# Minibinder interface with a winged helix-turn-helix protein

The target is a winged helix-turn-helix DNA-binding protein from Anaerotignum lactatifermentans, or possibly one domain of it.

Target sequence: MIAVKENRQSLEQKIVELVSEYQALKIEQVEKYFGLPSETMAKAFRKLVKKGRISLDQEAGIIRAAKDIREDMKLIRSFWLVLDFLDDCDYHGAAHFPLMLEMYRSGSVYSVFYCMEGDELVICRSIQPLQQSICFQPIVLLEDQAQIEKMSELNAVFCTVEEHGEVAYFTYES

The site covers strand residues of the target, including Y91, E102, Y104, V109 and S111, and a largely hydrophobic helix and loop from L130 to F136. The N-terminal region, including E17, also contributes. The binder is a 64-residue helical minibinder that meets this surface mainly with helices 2 and 3.

Starting binder: NKGEMERIKKELIAALEEVIAEEPNDLADAYIEELRETTDPDFLEFLNRNVQVLLKAVEKKRQR

Computed backbone of the complex, before any changes:
């Protein structure tokens, strides 16, 4: 789990920690996460590659914790939610199925699910038993907004994400 | 009350009480209430996951 604020580690240590947590992220996501000048980020990336601490794939636009790591594009797409909530986020981290990631923000834990087309029933069955909890804060990232019609019984925040990270949020109105 | 569920509940509640003793935490209070009430193993699994997120956040804060 990654602390967002009040961290005295070096920029290089912070990059390694972040990339190790998610195993692979888009280069543009890591740049937006730190919000530093592009040349500062590029210099840090070059140092880390030379040290063998990360692998940089410029053609794919992916940074990996190691060269042989296969990126999980569902987790990468979900990471845009961390960036969207970054100002209010204290801690975040990758999670295990059925979740993609979790965020501790504004005194609450948010659970992020990724719903591929065709997986609506599986995700609904994971969420439905939890709907009675006042502590349960589900966010469901969809591949297509039309999927919400198959998930109409859930009380959750639904969202989609565009290629460069724009997130649209909506709730289903019964 | 000898089940694995009761052992897990006791461990989680004790850890949450330590969080509250150090600093007030409304989320920890809510988790304790739900842990005491549930008899559902799937819901306990959810609570365990979420409580672990909170406990990891508190541990990270202590290490700064």

All structures and binding effects described here are predicted by computation, and none is measured in the laboratory. Each variant makes one swap in the parent, meaning the best design up to that point, and is compared with it.

## Around the target's tyrosines and N-terminus

A57->E replaces a helix 3 alanine that sits against target Y91 and Y104 and hydrogen-bonds to Y91 through its backbone. Predicted binding is much weaker. The variant cannot be placed on the target with confidence, so its contacts are unknown. There is probably too little room beside the two rings for a longer, charged side chain.

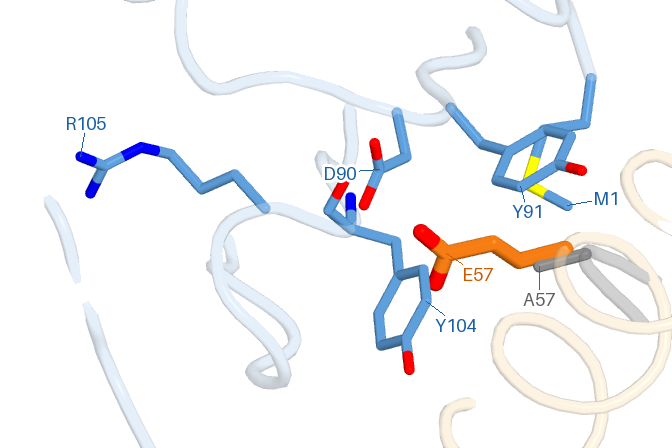
A57->E overlaid on the parent's pose near target Y91 and Y104, with the old side chain gray, the new one orange and target residues blue. Throughout, dashed lines are the polar contacts of just the one model drawn; the text goes by what most predictions agree on, which may be fewer bonds.

One turn along the helix, K61->V changes a lysine whose backbone also bonds to target Y91. Predicted affinity decreases sharply. The valine finds no lasting partner, binder A57 loses its bond to Y91, and binder K60 loses its links to target M1 and E17. Valine's branched side chain is poorly suited to helices and may unsettle this end of helix 3.

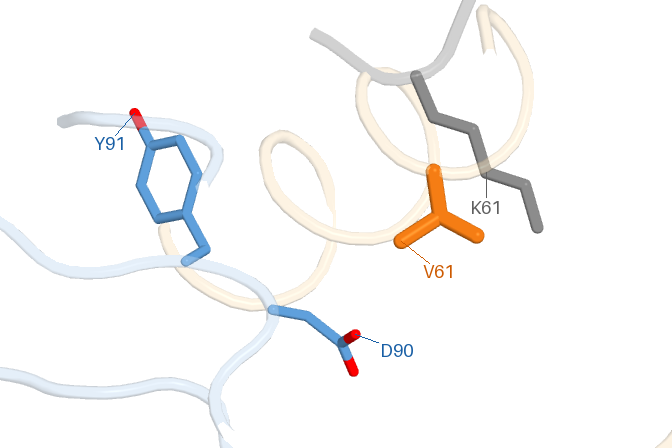
Binder K61->V beside target D90 and Y91.

L27->P acts on helix 2, where the leucine nestles among target Y104, S108 and C135. The variant is a far poorer predicted binder, with no reliable bound arrangement. Proline lacks both leucine's reach and a backbone NH, so it likely gives up hydrophobic contact and may distort the helix too.

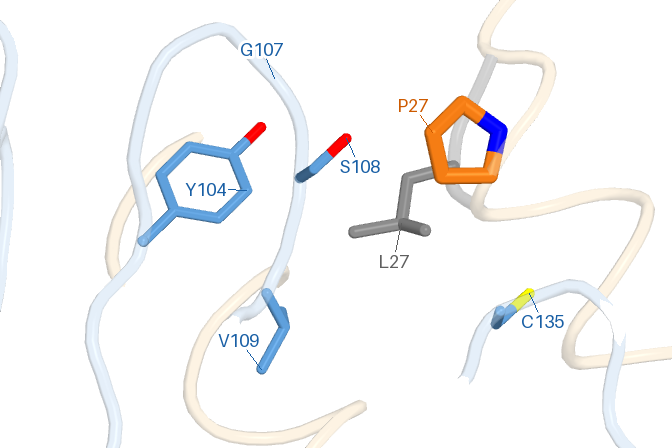
Binder L27->P with target Y104, S108, V109 and C135.

L54->F puts an aromatic ring in place of a helix 3 leucine that leans on target Y104. This variant is predicted to bind worse. The ring still meets Y104, but binder A57 loses its hydrogen bond to target Y91, and binder K60 its salt bridge to target E17. The added bulk may nudge the end of the helix out of position.

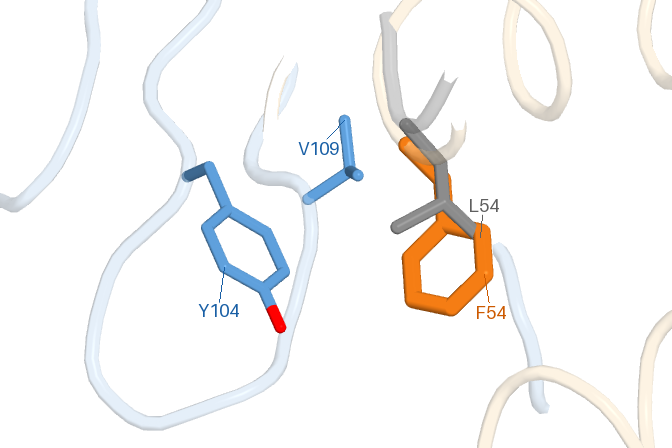
Binder L54->F next to target Y104 and V109.

K56->M removes the charge from a binder residue resting against target M1. Predicted affinity decreases. Methionine keeps that contact, while binder V53 parts from target E102. These small changes do not clearly explain the result.

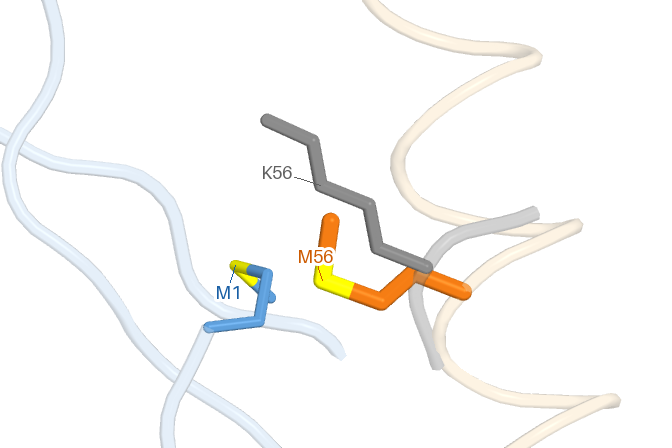
Binder K56->M alongside target M1.

## The central strands and the L130 to F136 stretch

N50->Q adds one methylene to a helix 3 asparagine that only grazes target E102, V109, S111 and C135. Predicted binding is stronger, and this variant becomes the parent. Glutamine hydrogen-bonds to E102 and S111, apparently because its amide now reaches them. That seems to outweigh the loss of contacts between binder F43 and target L130, and between binder K60 and target M1.

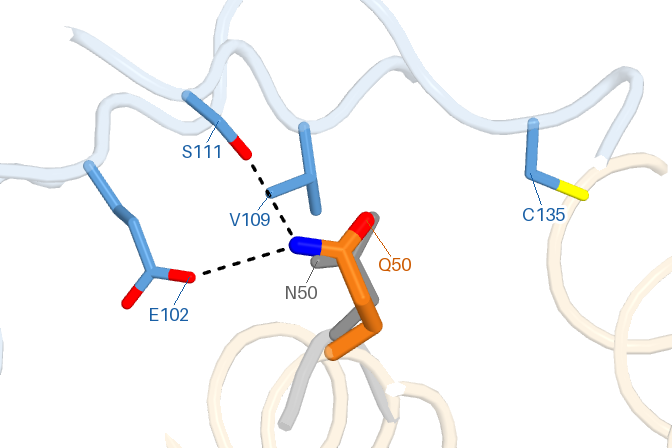
Binder N50->Q among target E102, V109, S111 and C135.

F46->A strips the ring from a helix 3 phenylalanine lying against target L130 and F136. The variant is predicted to bind much worse. Alanine touches L130 but not F136, and binder F43 returns to L130. A methyl group probably leaves too much of this hydrophobic patch uncovered.

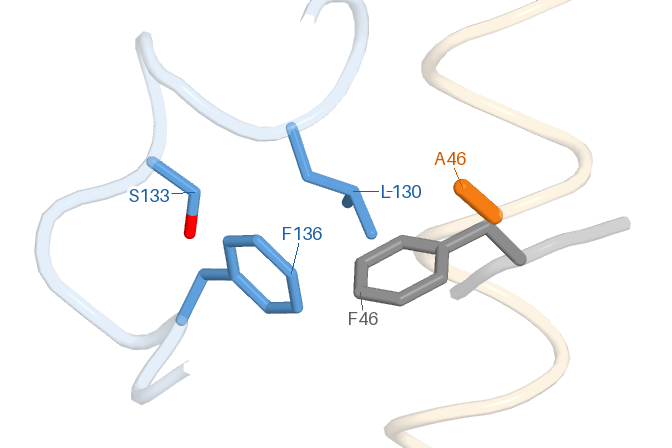
Binder F46->A facing target L130, S133 and F136.

E34->T shortens a helix 2 glutamate that lies against target S133 and hydrogen-bonds to both S133 and the backbone of I134. Predicted affinity decreases greatly. Threonine merely brushes target S133 and C135. Although it can form hydrogen bonds, it appears too short to make them across this gap.

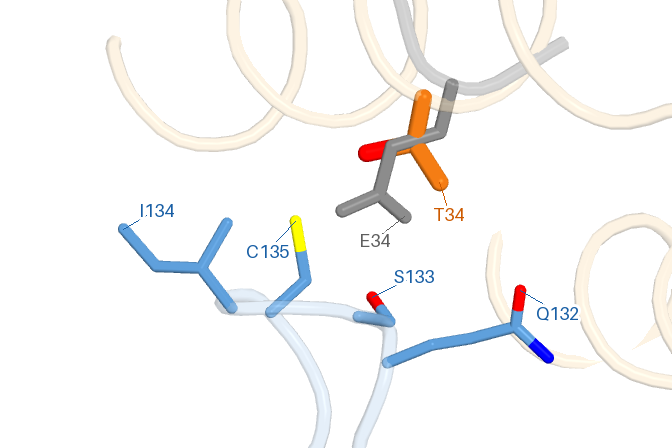
Binder E34->T by target Q132, S133, I134 and C135.

## The C-terminal part of the binder

L54->Y tries tyrosine in place of the leucine that contacts target Y104. Predicted binding is far weaker. The Y104 contact survives and others appear, including binder A30 with target I134, but the salt bridge from binder K60 to target E17 breaks. As with phenylalanine, a large ring may displace helix 3, and the hydroxyl could be costly to bury.

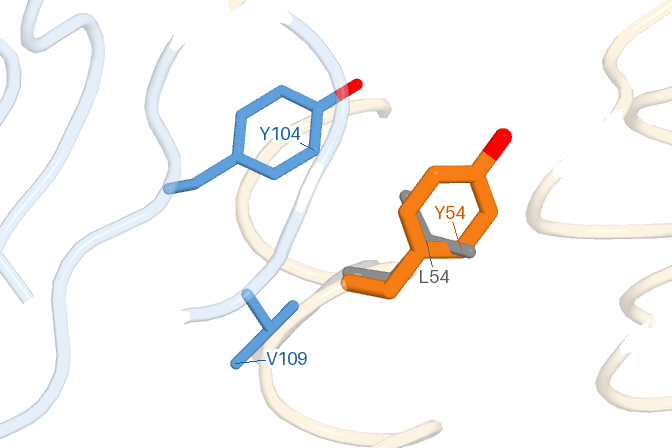
Binder L54->Y near target Y104 and V109.

R64->Y changes the binder's terminal residue, which in this parent makes only glancing contact with target A3, K5 and Y91. The result is a poorer predicted binder, even though tyrosine settles against target E6 and N7. Losing a positive charge near E6, the arginine's salt-bridge partner in the starting design, may cost more than the new contact returns.

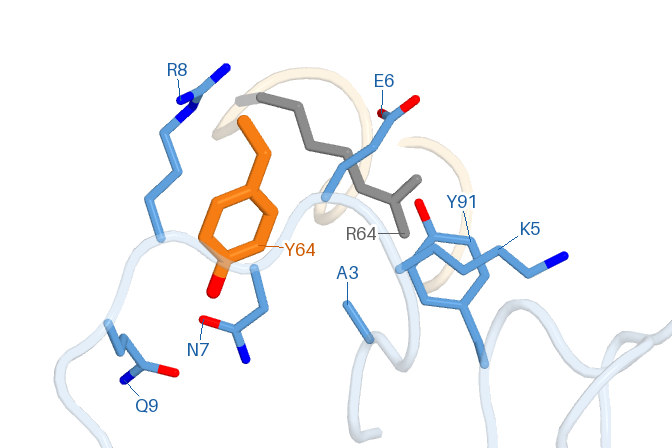
Binder R64->Y with target A3, K5, E6, N7 and Y91.

L54->F is now made in the parent carrying Q50, where the leucine still rests on target Y104. Predicted affinity decreases. Phenylalanine keeps the contact, and binder K60 again separates from target E17. Every aromatic swap at position 54 shares this loss, which suggests that bulk here disturbs contacts farther along the helix.

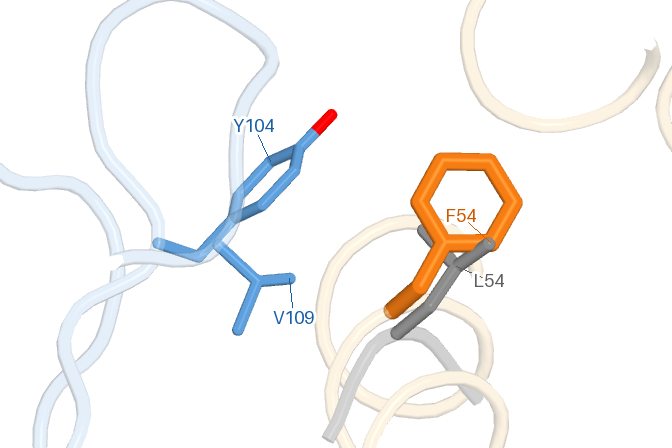
Binder L54->F shown with target Y104 and V109.

V53->K introduces a long, charged side chain where valine fits against target M1, E102 and V109. The variant is predicted to bind far worse, and no dependable model of the complex emerges. Lysine might in principle pair with E102, but the position seems too enclosed for its length and charge.

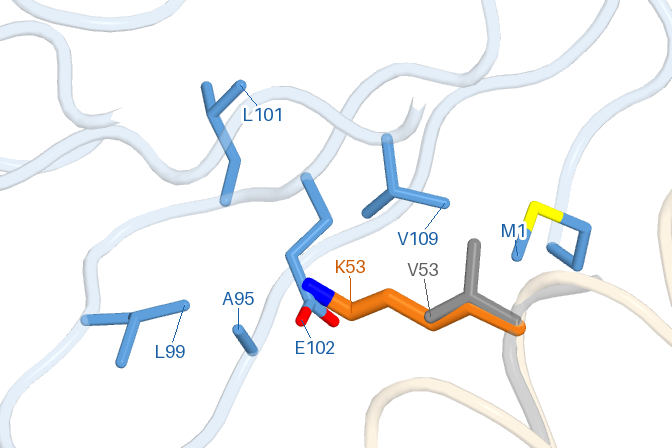
V53->K overlaid on the parent's pose, with target M1, L99, E102 and V109.

A57->G removes the methyl group that touches target Y91 and Y104, at a residue whose backbone bonds to Y91. Predicted affinity increases, and the swap is carried forward along with Q50. Glycine itself has little contact, but binder V53 and K56 now reach Y91, and binder L27 reaches target V109. Binder K56 leaves target M1, and binder K61 loses its backbone bond to Y91. Glycine usually destabilizes a helix, yet here it may let the helix sit closer to the target, which also fits the result with glutamate.

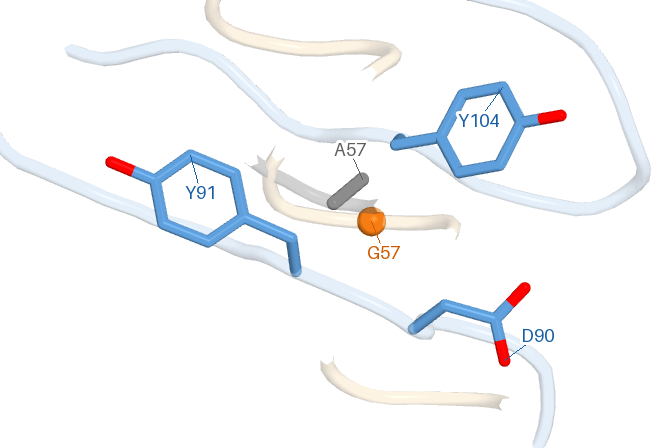
Binder A57->G opposite target D90, Y91 and Y104.

## The surface around target L130

Q50->W puts a large indole where glutamine, in the current parent, hydrogen-bonds to target S111. Predicted binding is about the same, so the parent keeps Q50. Tryptophan preserves the S111 bond and spreads over target V109, L130, S133 and F136, while binder F46 exchanges F136 for target P98. The new ring may partly take over surface that F46 already covers, leaving little net gain.

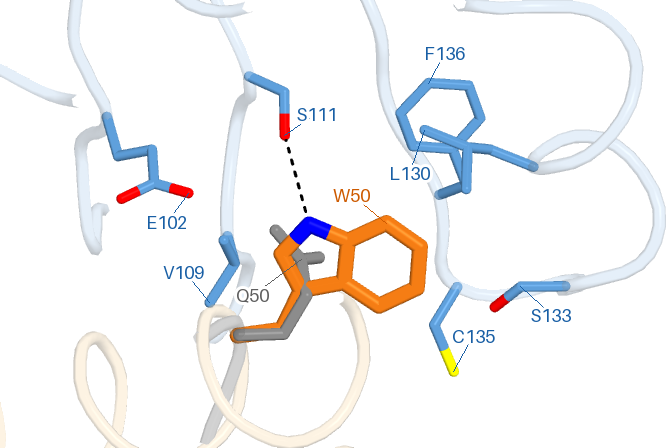
Binder Q50->W amid target V109, S111, L130, S133 and F136.

A30->L enlarges a helix 2 alanine that is just within reach of target C135. This variant is a poorer predicted binder. Leucine meets target L130, Q132 and S133, but the binder shifts: its L27 leaves target Y104 and S108 for F136, and its N25 loses a hydrogen bond to Y104. The larger side chain seems to fit only by moving helix 2 away from its existing partners.

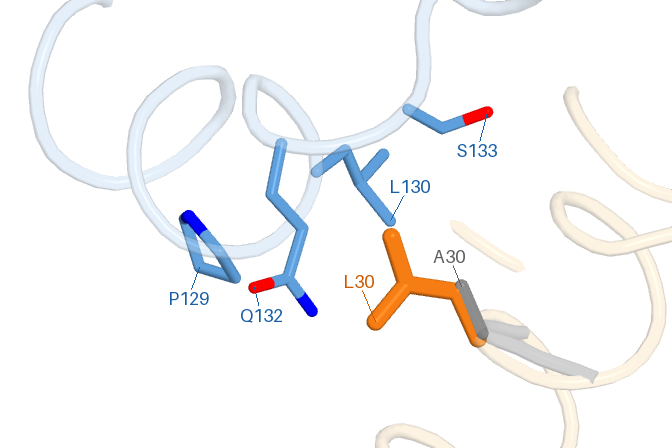
A30->L with the old binder overlaid on the new pose, near target L130, Q132 and S133.

F46->I substitutes a branched aliphatic side chain for the ring that spans target L130 and F136. Predicted binding is weaker. Isoleucine contacts target P129 and L130 but misses F136, and binder Q50 loses its bond to target S111. The penalty is milder than with alanine, suggesting that hydrophobic bulk helps but the ring's reach also matters.

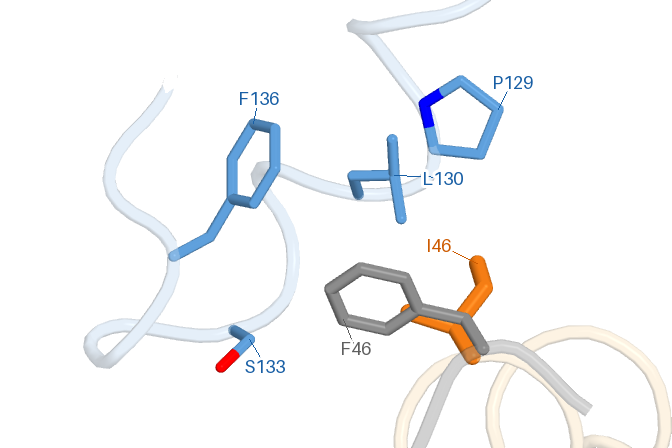
Binder F46->I against target P129, L130, S133 and F136.

## The whole interface

The best design of the series is N50->Q + A57->G. It is predicted to bind much better than the starting binder, and its interface is modelled with confidence.

Final binder: NKGEMERIKKELIAALEEVIAEEPNDLADAYIEELRETTDPDFLEFLNRQVQVLLKGVEKKRQR

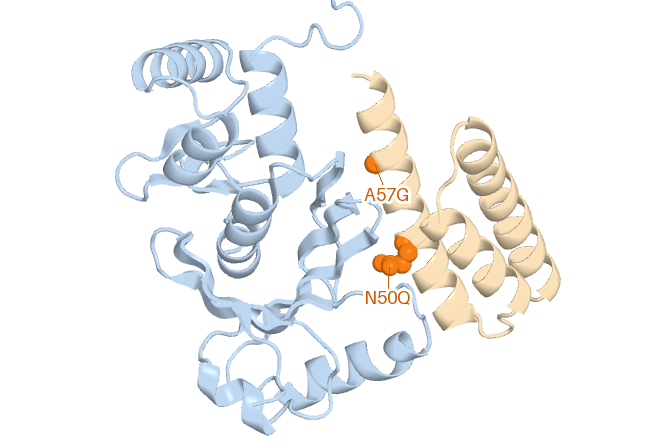
The final complex, with the target pale blue, the binder pale orange and the side chains that differ from the start as orange spheres.

The predictions favor a binder that lays helix 3 close against the target's strands. That calls for minimal bulk at binder position 57, opposite target Y91 and Y104, and moderately sized aliphatic residues nearby: valine at 53 and leucine at 27 and 54. At binder position 46, phenylalanine is favored, being the only residue tried that covers both target L130 and F136.

The favored polar side chains are long enough to reach their partners. Binder E34 bonds to target S133 and the I134 backbone. Position 50 does best with a hydrogen bond to target S111, supplied about equally well by glutamine or tryptophan. Binder K56, K61 and R64 each fare better than the one replacement tried. The salt bridge from binder K60 to target E17 is absent in several poorer predicted binders, though no swap tests it directly.

The predictions disfavor glutamate at binder position 57, lysine at 53, aromatic rings at 54, extra bulk at 30, smaller side chains at 34 and 46, and the poor helix formers proline at 27 and valine at 61. On this target, a new contact is best judged together with the existing contacts it displaces.